Designing a minibinder for a Bradyrhizobium SPOR domain

The starting design is a helical minibinder of 81 residues that rests its second and third helices against a SPOR domain-containing protein from Bradyrhizobium. All structures and binding outcomes here come from prediction, not from experiment.

Target sequence: MKTAFTAWGQYPAATQAAPGAPDGNDSTGSYVVQVSSQRSEADAQASYKVLQDKFPGVLGAWAPIITRADAGTNGVFYRAAVGPFKTADEASQFCGTLKAAGGQCVVQRN

Starting design: SSPEAEAFFRRIIEILKGMPEVPKEILNQVREQQEDKLRKAAAAGASSSVAEARLLEAARSVLKVNGLPEVADRLTKALND

On the binder's helix 2, E25 forms a salt bridge with target R79, while Q29 and Q33 hydrogen-bond to target Q34 and the backbone of target V107. On helix 3, E57 and S61 engage target K99, V65 nestles against target V35 and Q104 to V106, and N66 hydrogen-bonds to target S37. Each round mutates the best design so far, the incumbent.

1. Is the variant with K to M at position 40, R to A at 54, K to I at 64 and K to R at 77 an improvement? Yes, it is predicted to be, and it becomes the incumbent. Only I64 holds a steady contact, lying against target Q104 as the lysine did. Binder S61 gains a hydrogen bond to that glutamine, and V65 reaches target Q34. No single mutation can take the credit.

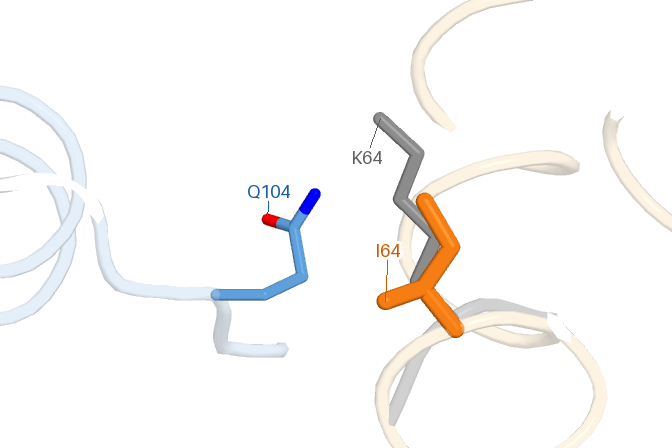
K to I at position 64 beside target Q104, with the old side chain gray, the new one orange and target residues blue. In every panel, a dashed line is a polar contact in that particular model; only those that persist from model to model count as bonds in the text.

2. Would Q to K at position 34, A to K at 43 and E to D at 57 disrupt binding? No, predicted binding improves, and all three are kept. Neither lysine contacts the target steadily here, and the shorter D57 preserves the salt bridge to target K99. Binder Q29 gains a hydrogen bond to target Q108, but the contacts single out no cause.

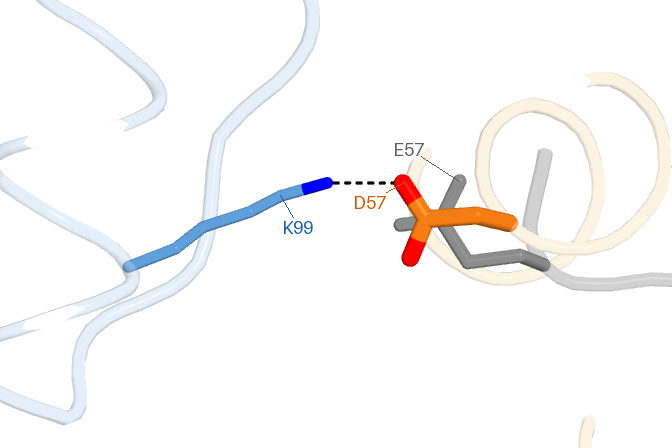
E to D at position 57, with target K99.

3. Is the variant with I to F at position 64 and N to P at 66 worse than the incumbent? Yes, far worse in the prediction, which finds no reliable placement for it. Proline cannot reproduce the asparagine's hydrogen bond to target S37 and may distort helix 3, though the bulky ring by target Q104 could also contribute.

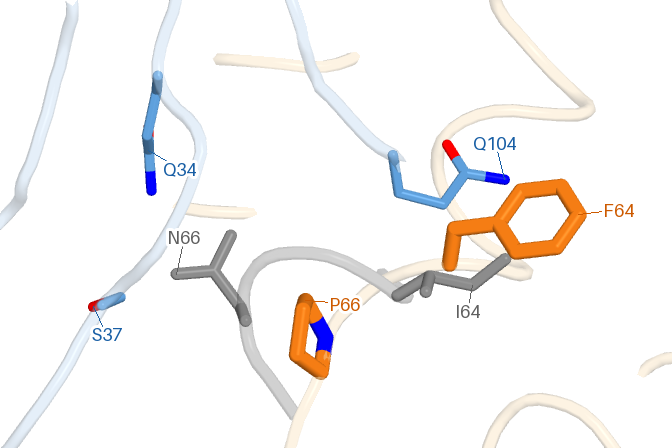
N to P at 66 and I to F at 64, overlaid on the earlier pose, with target Q34, S37 and Q104.

4. Following S to A at position 61, how does the binder compare with the incumbent? It is predicted to bind worse. Alanine still touches target Q104 but lacks the hydroxyl that hydrogen-bonded to that residue and to target K99. This lone mutation suggests that the hydroxyl matters.

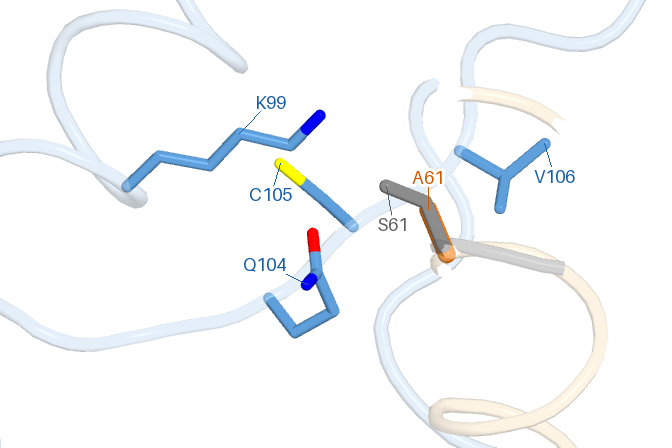
S to A at 61, with target K99, Q104, C105 and V106.

5. Does the binder bind better with V to T at position 65? No, modelled binding is worse. Threonine keeps contact with target V35, Q104 and C105 and shows a backbone hydrogen bond to target S37, but loses target Q34 and S36. The two side chains are similarly shaped, so this site probably prefers a methyl to a hydroxyl.

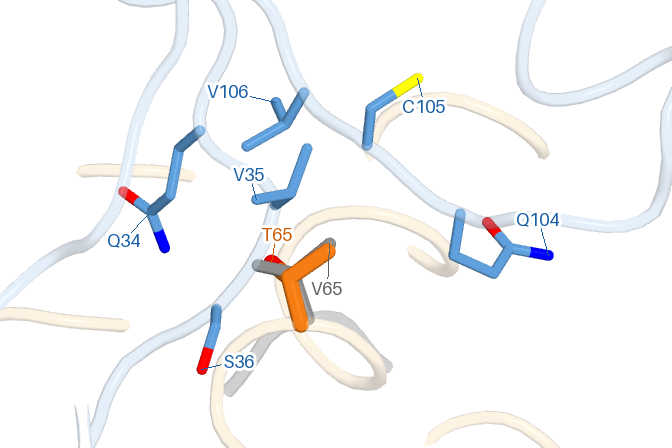
V to T at 65, with target Q34 to S36 and Q104 to V106.

6. Does the variant with E to Q at position 25, Q to R at 29 and D to E at 57 improve on the incumbent? No, it is a large predicted step backward, with no dependable pose. Glutamate at 57 was tolerated earlier, so suspicion falls on helix 2. Removing an acid and adding an arginine near target R79 may cause repulsion and upset Q29's former hydrogen bonds.

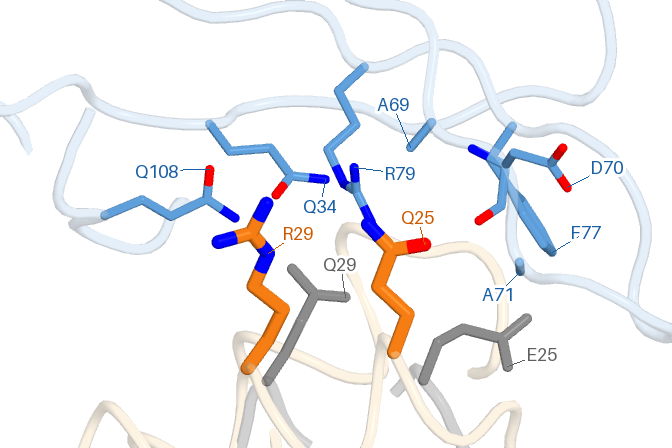
Q to R at 29 and E to Q at 25, with target Q34, A71, R79 and Q108 among the residues shown.

7. Would Q to T at position 29, M to N at 40 and I to S at 64 disrupt binding? Yes, severely, according to the model. T29 loses the hydrogen bonds to target Q34 and Q108, N40 gives up the methionine's contact with target S92, and S64 only grazes target Q104. These shorter side chains seem to lack the necessary reach.

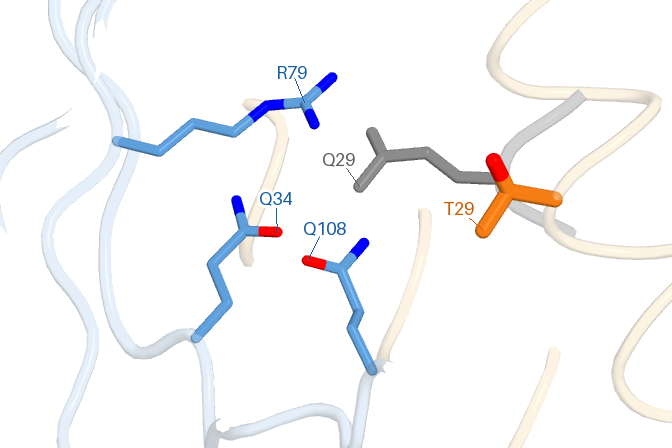
Q to T at 29, with target Q34, R79 and Q108.

8. Is the variant with K to R at position 24, Q to N at both 29 and 33, and S to Q at 61 a worse binder? Yes, it is predicted to be much worse, and its position is uncertain. Asparagine keeps glutamine's amide but is one carbon shorter, perhaps too short to reach target Q34 and V107. Q61 may also crowd the space beside target K99.

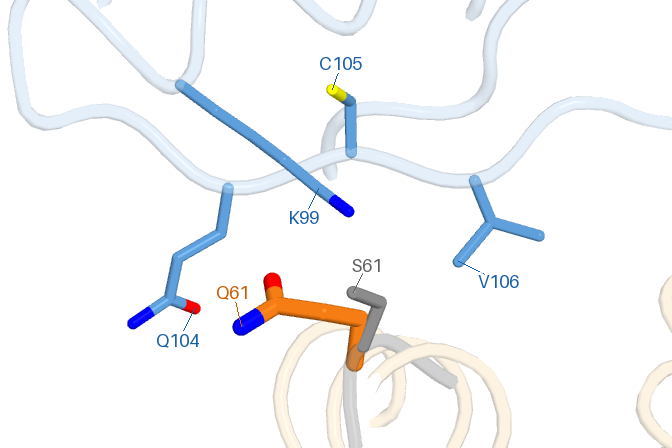
S to Q at 61, with target K99 and Q104 to V106.

9. After P to F at position 23, Q to N at 33, D to A at 36 and S to G at 61, how does the binder compare? Its computed binding is far worse. F23 gains contact with target A71, N74 and F77. However, N33 loses the hydrogen bond to target V107, A36 the salt bridge to target R109, and G61 the serine's hydrogen bonds. The added ring does not appear to compensate.

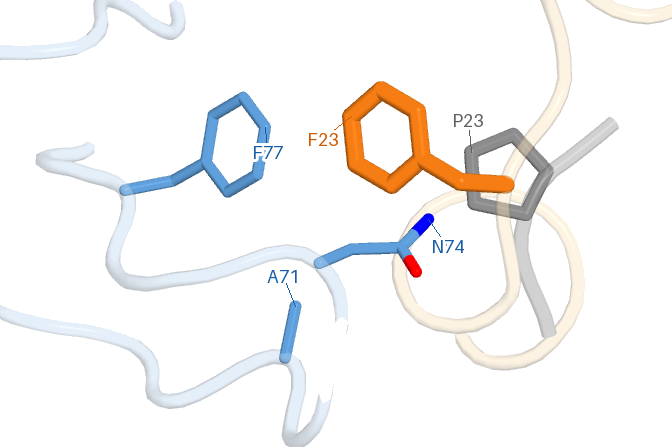
P to F at 23, with target A71, N74 and F77.

10. Does binding improve with S to E at position 61, V to Y at 65 and N to S at 66? No, it is expected to be far worse, and no trustworthy pose emerges. All three positions contacted the target. Tyrosine may be too large for the valine's niche between target V35 and C105, but its effect is not isolated.

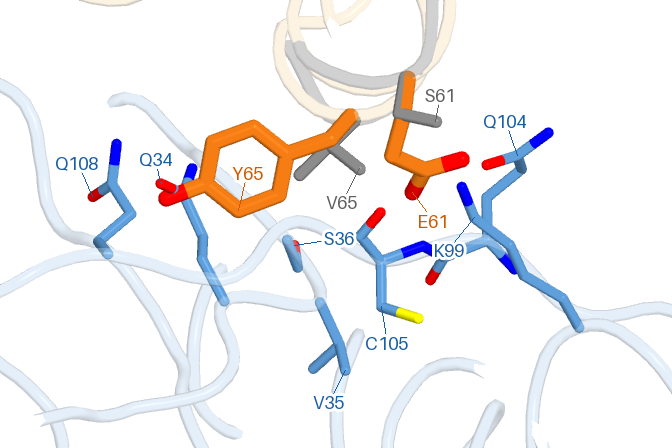
V to Y at 65 and S to E at 61, overlaid on the earlier pose, with target residues including V35, K99 and C105.

11. Is the variant with G to K at position 45 and V to T at 62 an improvement over the incumbent? Yes, the prediction favors it, and both mutations stay. Loop position 45 has no lasting target contact before or after, and T62 only brushes target V106, against which the valine packed. The contacts do not explain the gain.

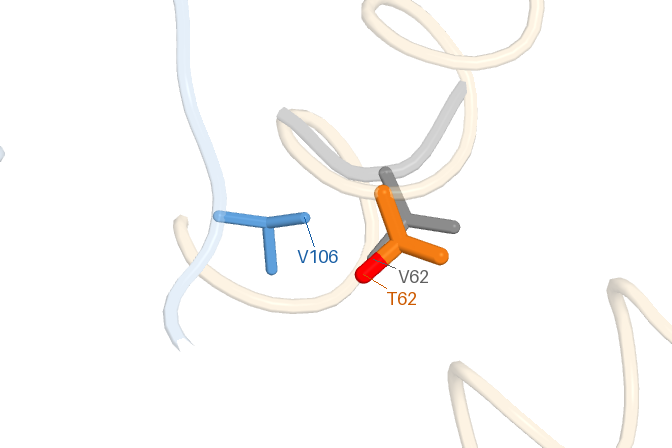
V to T at 62, with target V106.

12. Would D to I at position 36 disrupt binding? No, it enhances predicted binding and is carried forward. The aspartate touched target Y31 and A88 and formed a salt bridge with target R109, whereas isoleucine lies against target Y31 and Q108. Nonpolar contact beside the tyrosine ring seems worth more here than the charge pair.

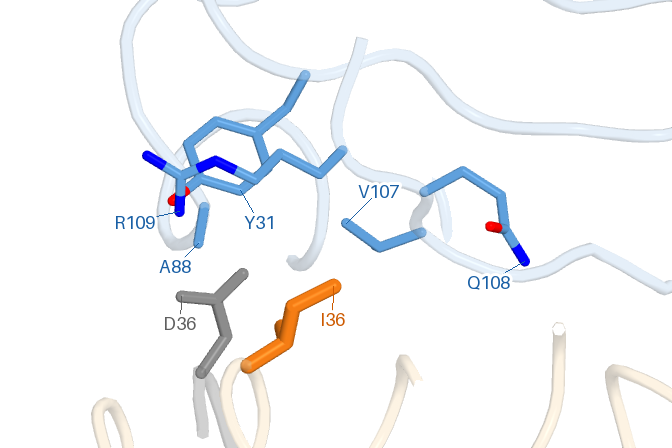
D to I at 36, with target Y31, A88 and V107 to R109.

13. Is the variant with Q to N at position 33, I to E at 36, S to D at 61 and I to E at 64 worse? Yes, far worse by prediction. N33 trades the bond to target V107 for one to target Q108, E36 leaves target Y31, and E64 scarcely meets target Q104. D61 pairs with target K99, but binder D57 loses that salt bridge. The acids appear to be poor substitutes for the isoleucines.

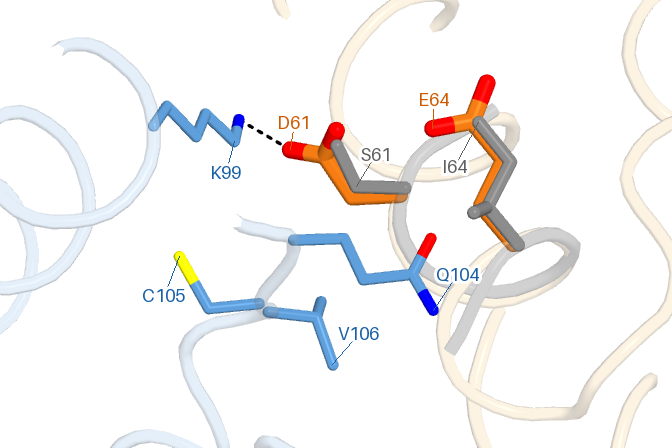
S to D at 61 and I to E at 64, with target K99 and Q104 to V106.

14. Following A to F at position 58 and S to H at 61, how does the binder fare? It is predicted to bind far worse and cannot be placed reliably. Both original side chains are small and close to target V106, so rings here may hold helix 3 off the surface.

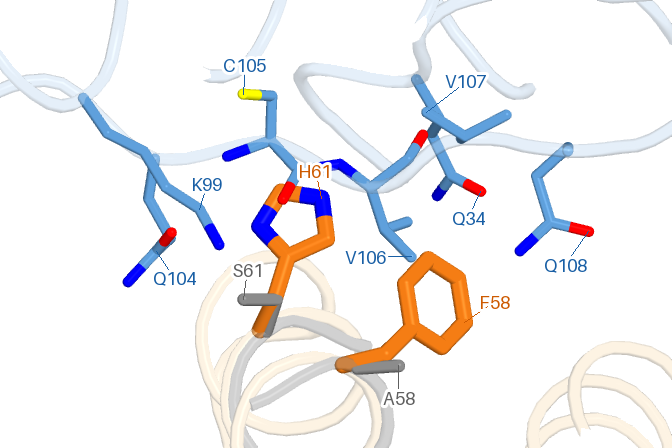
S to H at 61 and A to F at 58, overlaid on the earlier pose, with target residues including K99, Q104 and V106.

15. Does the binder bind better with S to D at position 61 alone? No, computed binding is worse. Aspartate forms a salt bridge with target K99 and a hydrogen bond with target Q104, yet binder D57 loses its own bridge and V65 slips off target Q104. The acids probably compete for the same lysine.

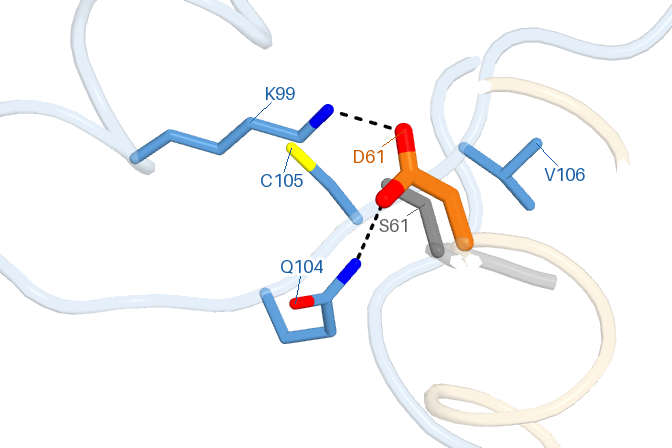
S to D at 61, with target K99 and Q104 to V106.

16. Is the variant with Q to P at position 29 and V to P at 65 an improvement? No, it is a large predicted setback, and the binder sits differently. P29 lands on target Q104, abandoning target Q34 and R79, while P65 just skims target S37. Proline has no backbone amide hydrogen and probably disturbs both binding helices.

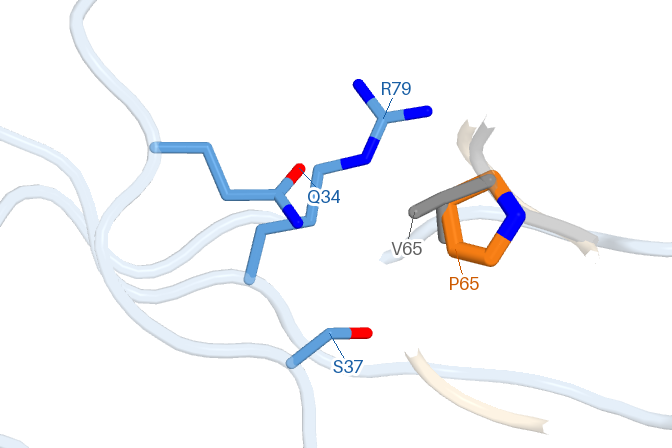
V to P at 65, with the old binder overlaid on the new pose and target Q34, S37 and R79.

17. Would Q to K at position 29, E to R at 35 and I to H at 64 disrupt binding? Yes, modelled binding weakens. H64 stays against target Q104, and position 35 loses only a glancing contact with target R109. K29 lacks the glutamine's hydrogen bonds to target Q34 and R79, and binder E25 loses its salt bridge, again suggesting that positive charge fits poorly near that arginine.

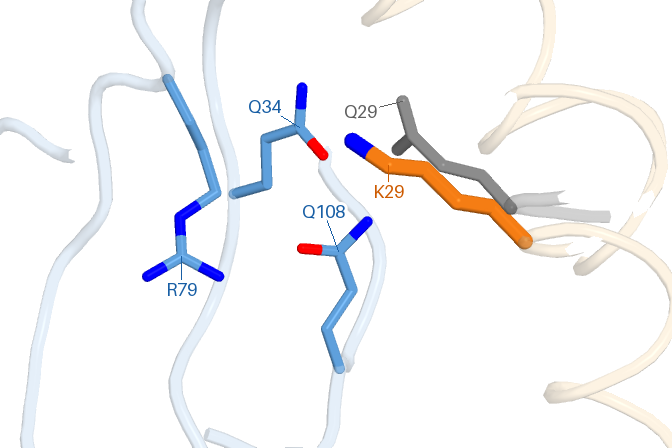
Q to K at 29, with target Q34, R79 and Q108.

18. Is the variant with E to T at position 25 and Q to M at 33 worse than the incumbent? Yes, the prediction is far worse. T25 keeps contact with target A71 but loses the salt bridge to target R79. M33 touches target V106 and V107 but cannot replace the amide's hydrogen bond to the backbone. Either loss could contribute.

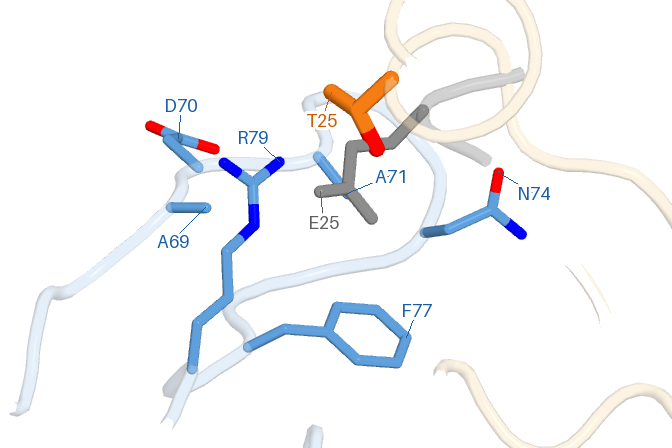
E to T at 25, with nearby target residues including A71, F77 and R79.

19. Following K to T at position 24 and E to I at 25, how does the binder compare? It is predicted to bind comparably, so the incumbent stays. T24 drops a faint contact with target N74. I25 loses the salt bridge but lies against target A69 as well as A71, which may compensate. The bridge thus looks dispensable, pointing toward position 33 in round 18.

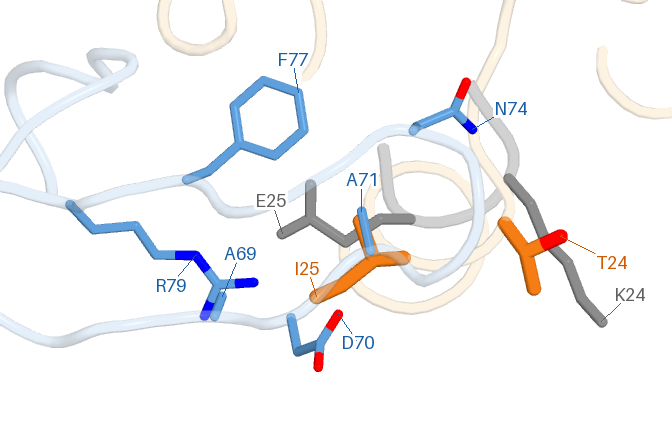
E to I at 25 and K to T at 24, with target residues including A69, A71 and R79.

The best design is the one from round 12, which also carries the mutations of rounds 1, 2 and 11. It is predicted to bind far better than the start, with a confidently modelled interface.

Final design: SSPEAEAFFRRIIEILKGMPEVPKEILNQVREQKEIKLRMAAKAKASSSVAEAALLDAARSTLIVNGLPEVADRLTRALND

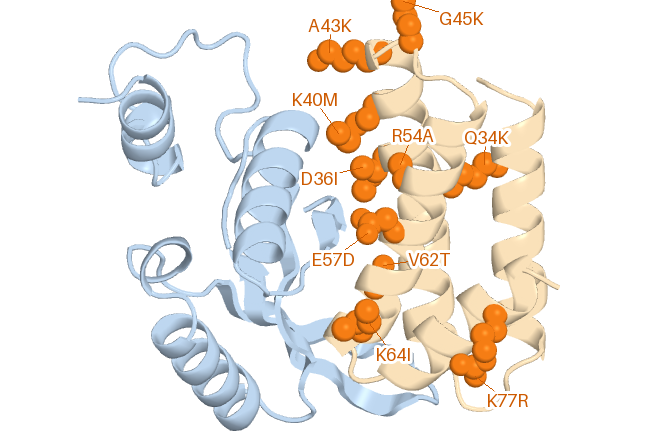
The final complex, with the target pale blue, the binder pale orange and side chains that differ from the start as orange spheres.

On helix 3, the predictions favor a small hydroxyl at binder position 61, with an acid at 57 pairing with target K99. They favor valine at 65, against target Q34, V35, Q104 and C105. Isoleucine at 64 and asparagine at 66, which hydrogen-bonds to target Q34 and S37, complete this patch, though neither is tested alone.

On helix 2, they favor isoleucine over aspartate at 36, beside target Y31. Glutamines at 29 and 33 appear to have the length and hydrogen bonding needed to reach target Q34, R79 and the V107 backbone, although that evidence comes from combined mutations. In the final model, binder M40 rests on target A88 and S92, and binder K43 pairs with target D89. Position 25 seems to accept either glutamate or isoleucine.

The predictions argue against prolines in the binding helices, bulky side chains at 58, 61 or 65, positive charge at 29, shorter side chains at 29 or 33, and an acid at 61 that competes for target K99.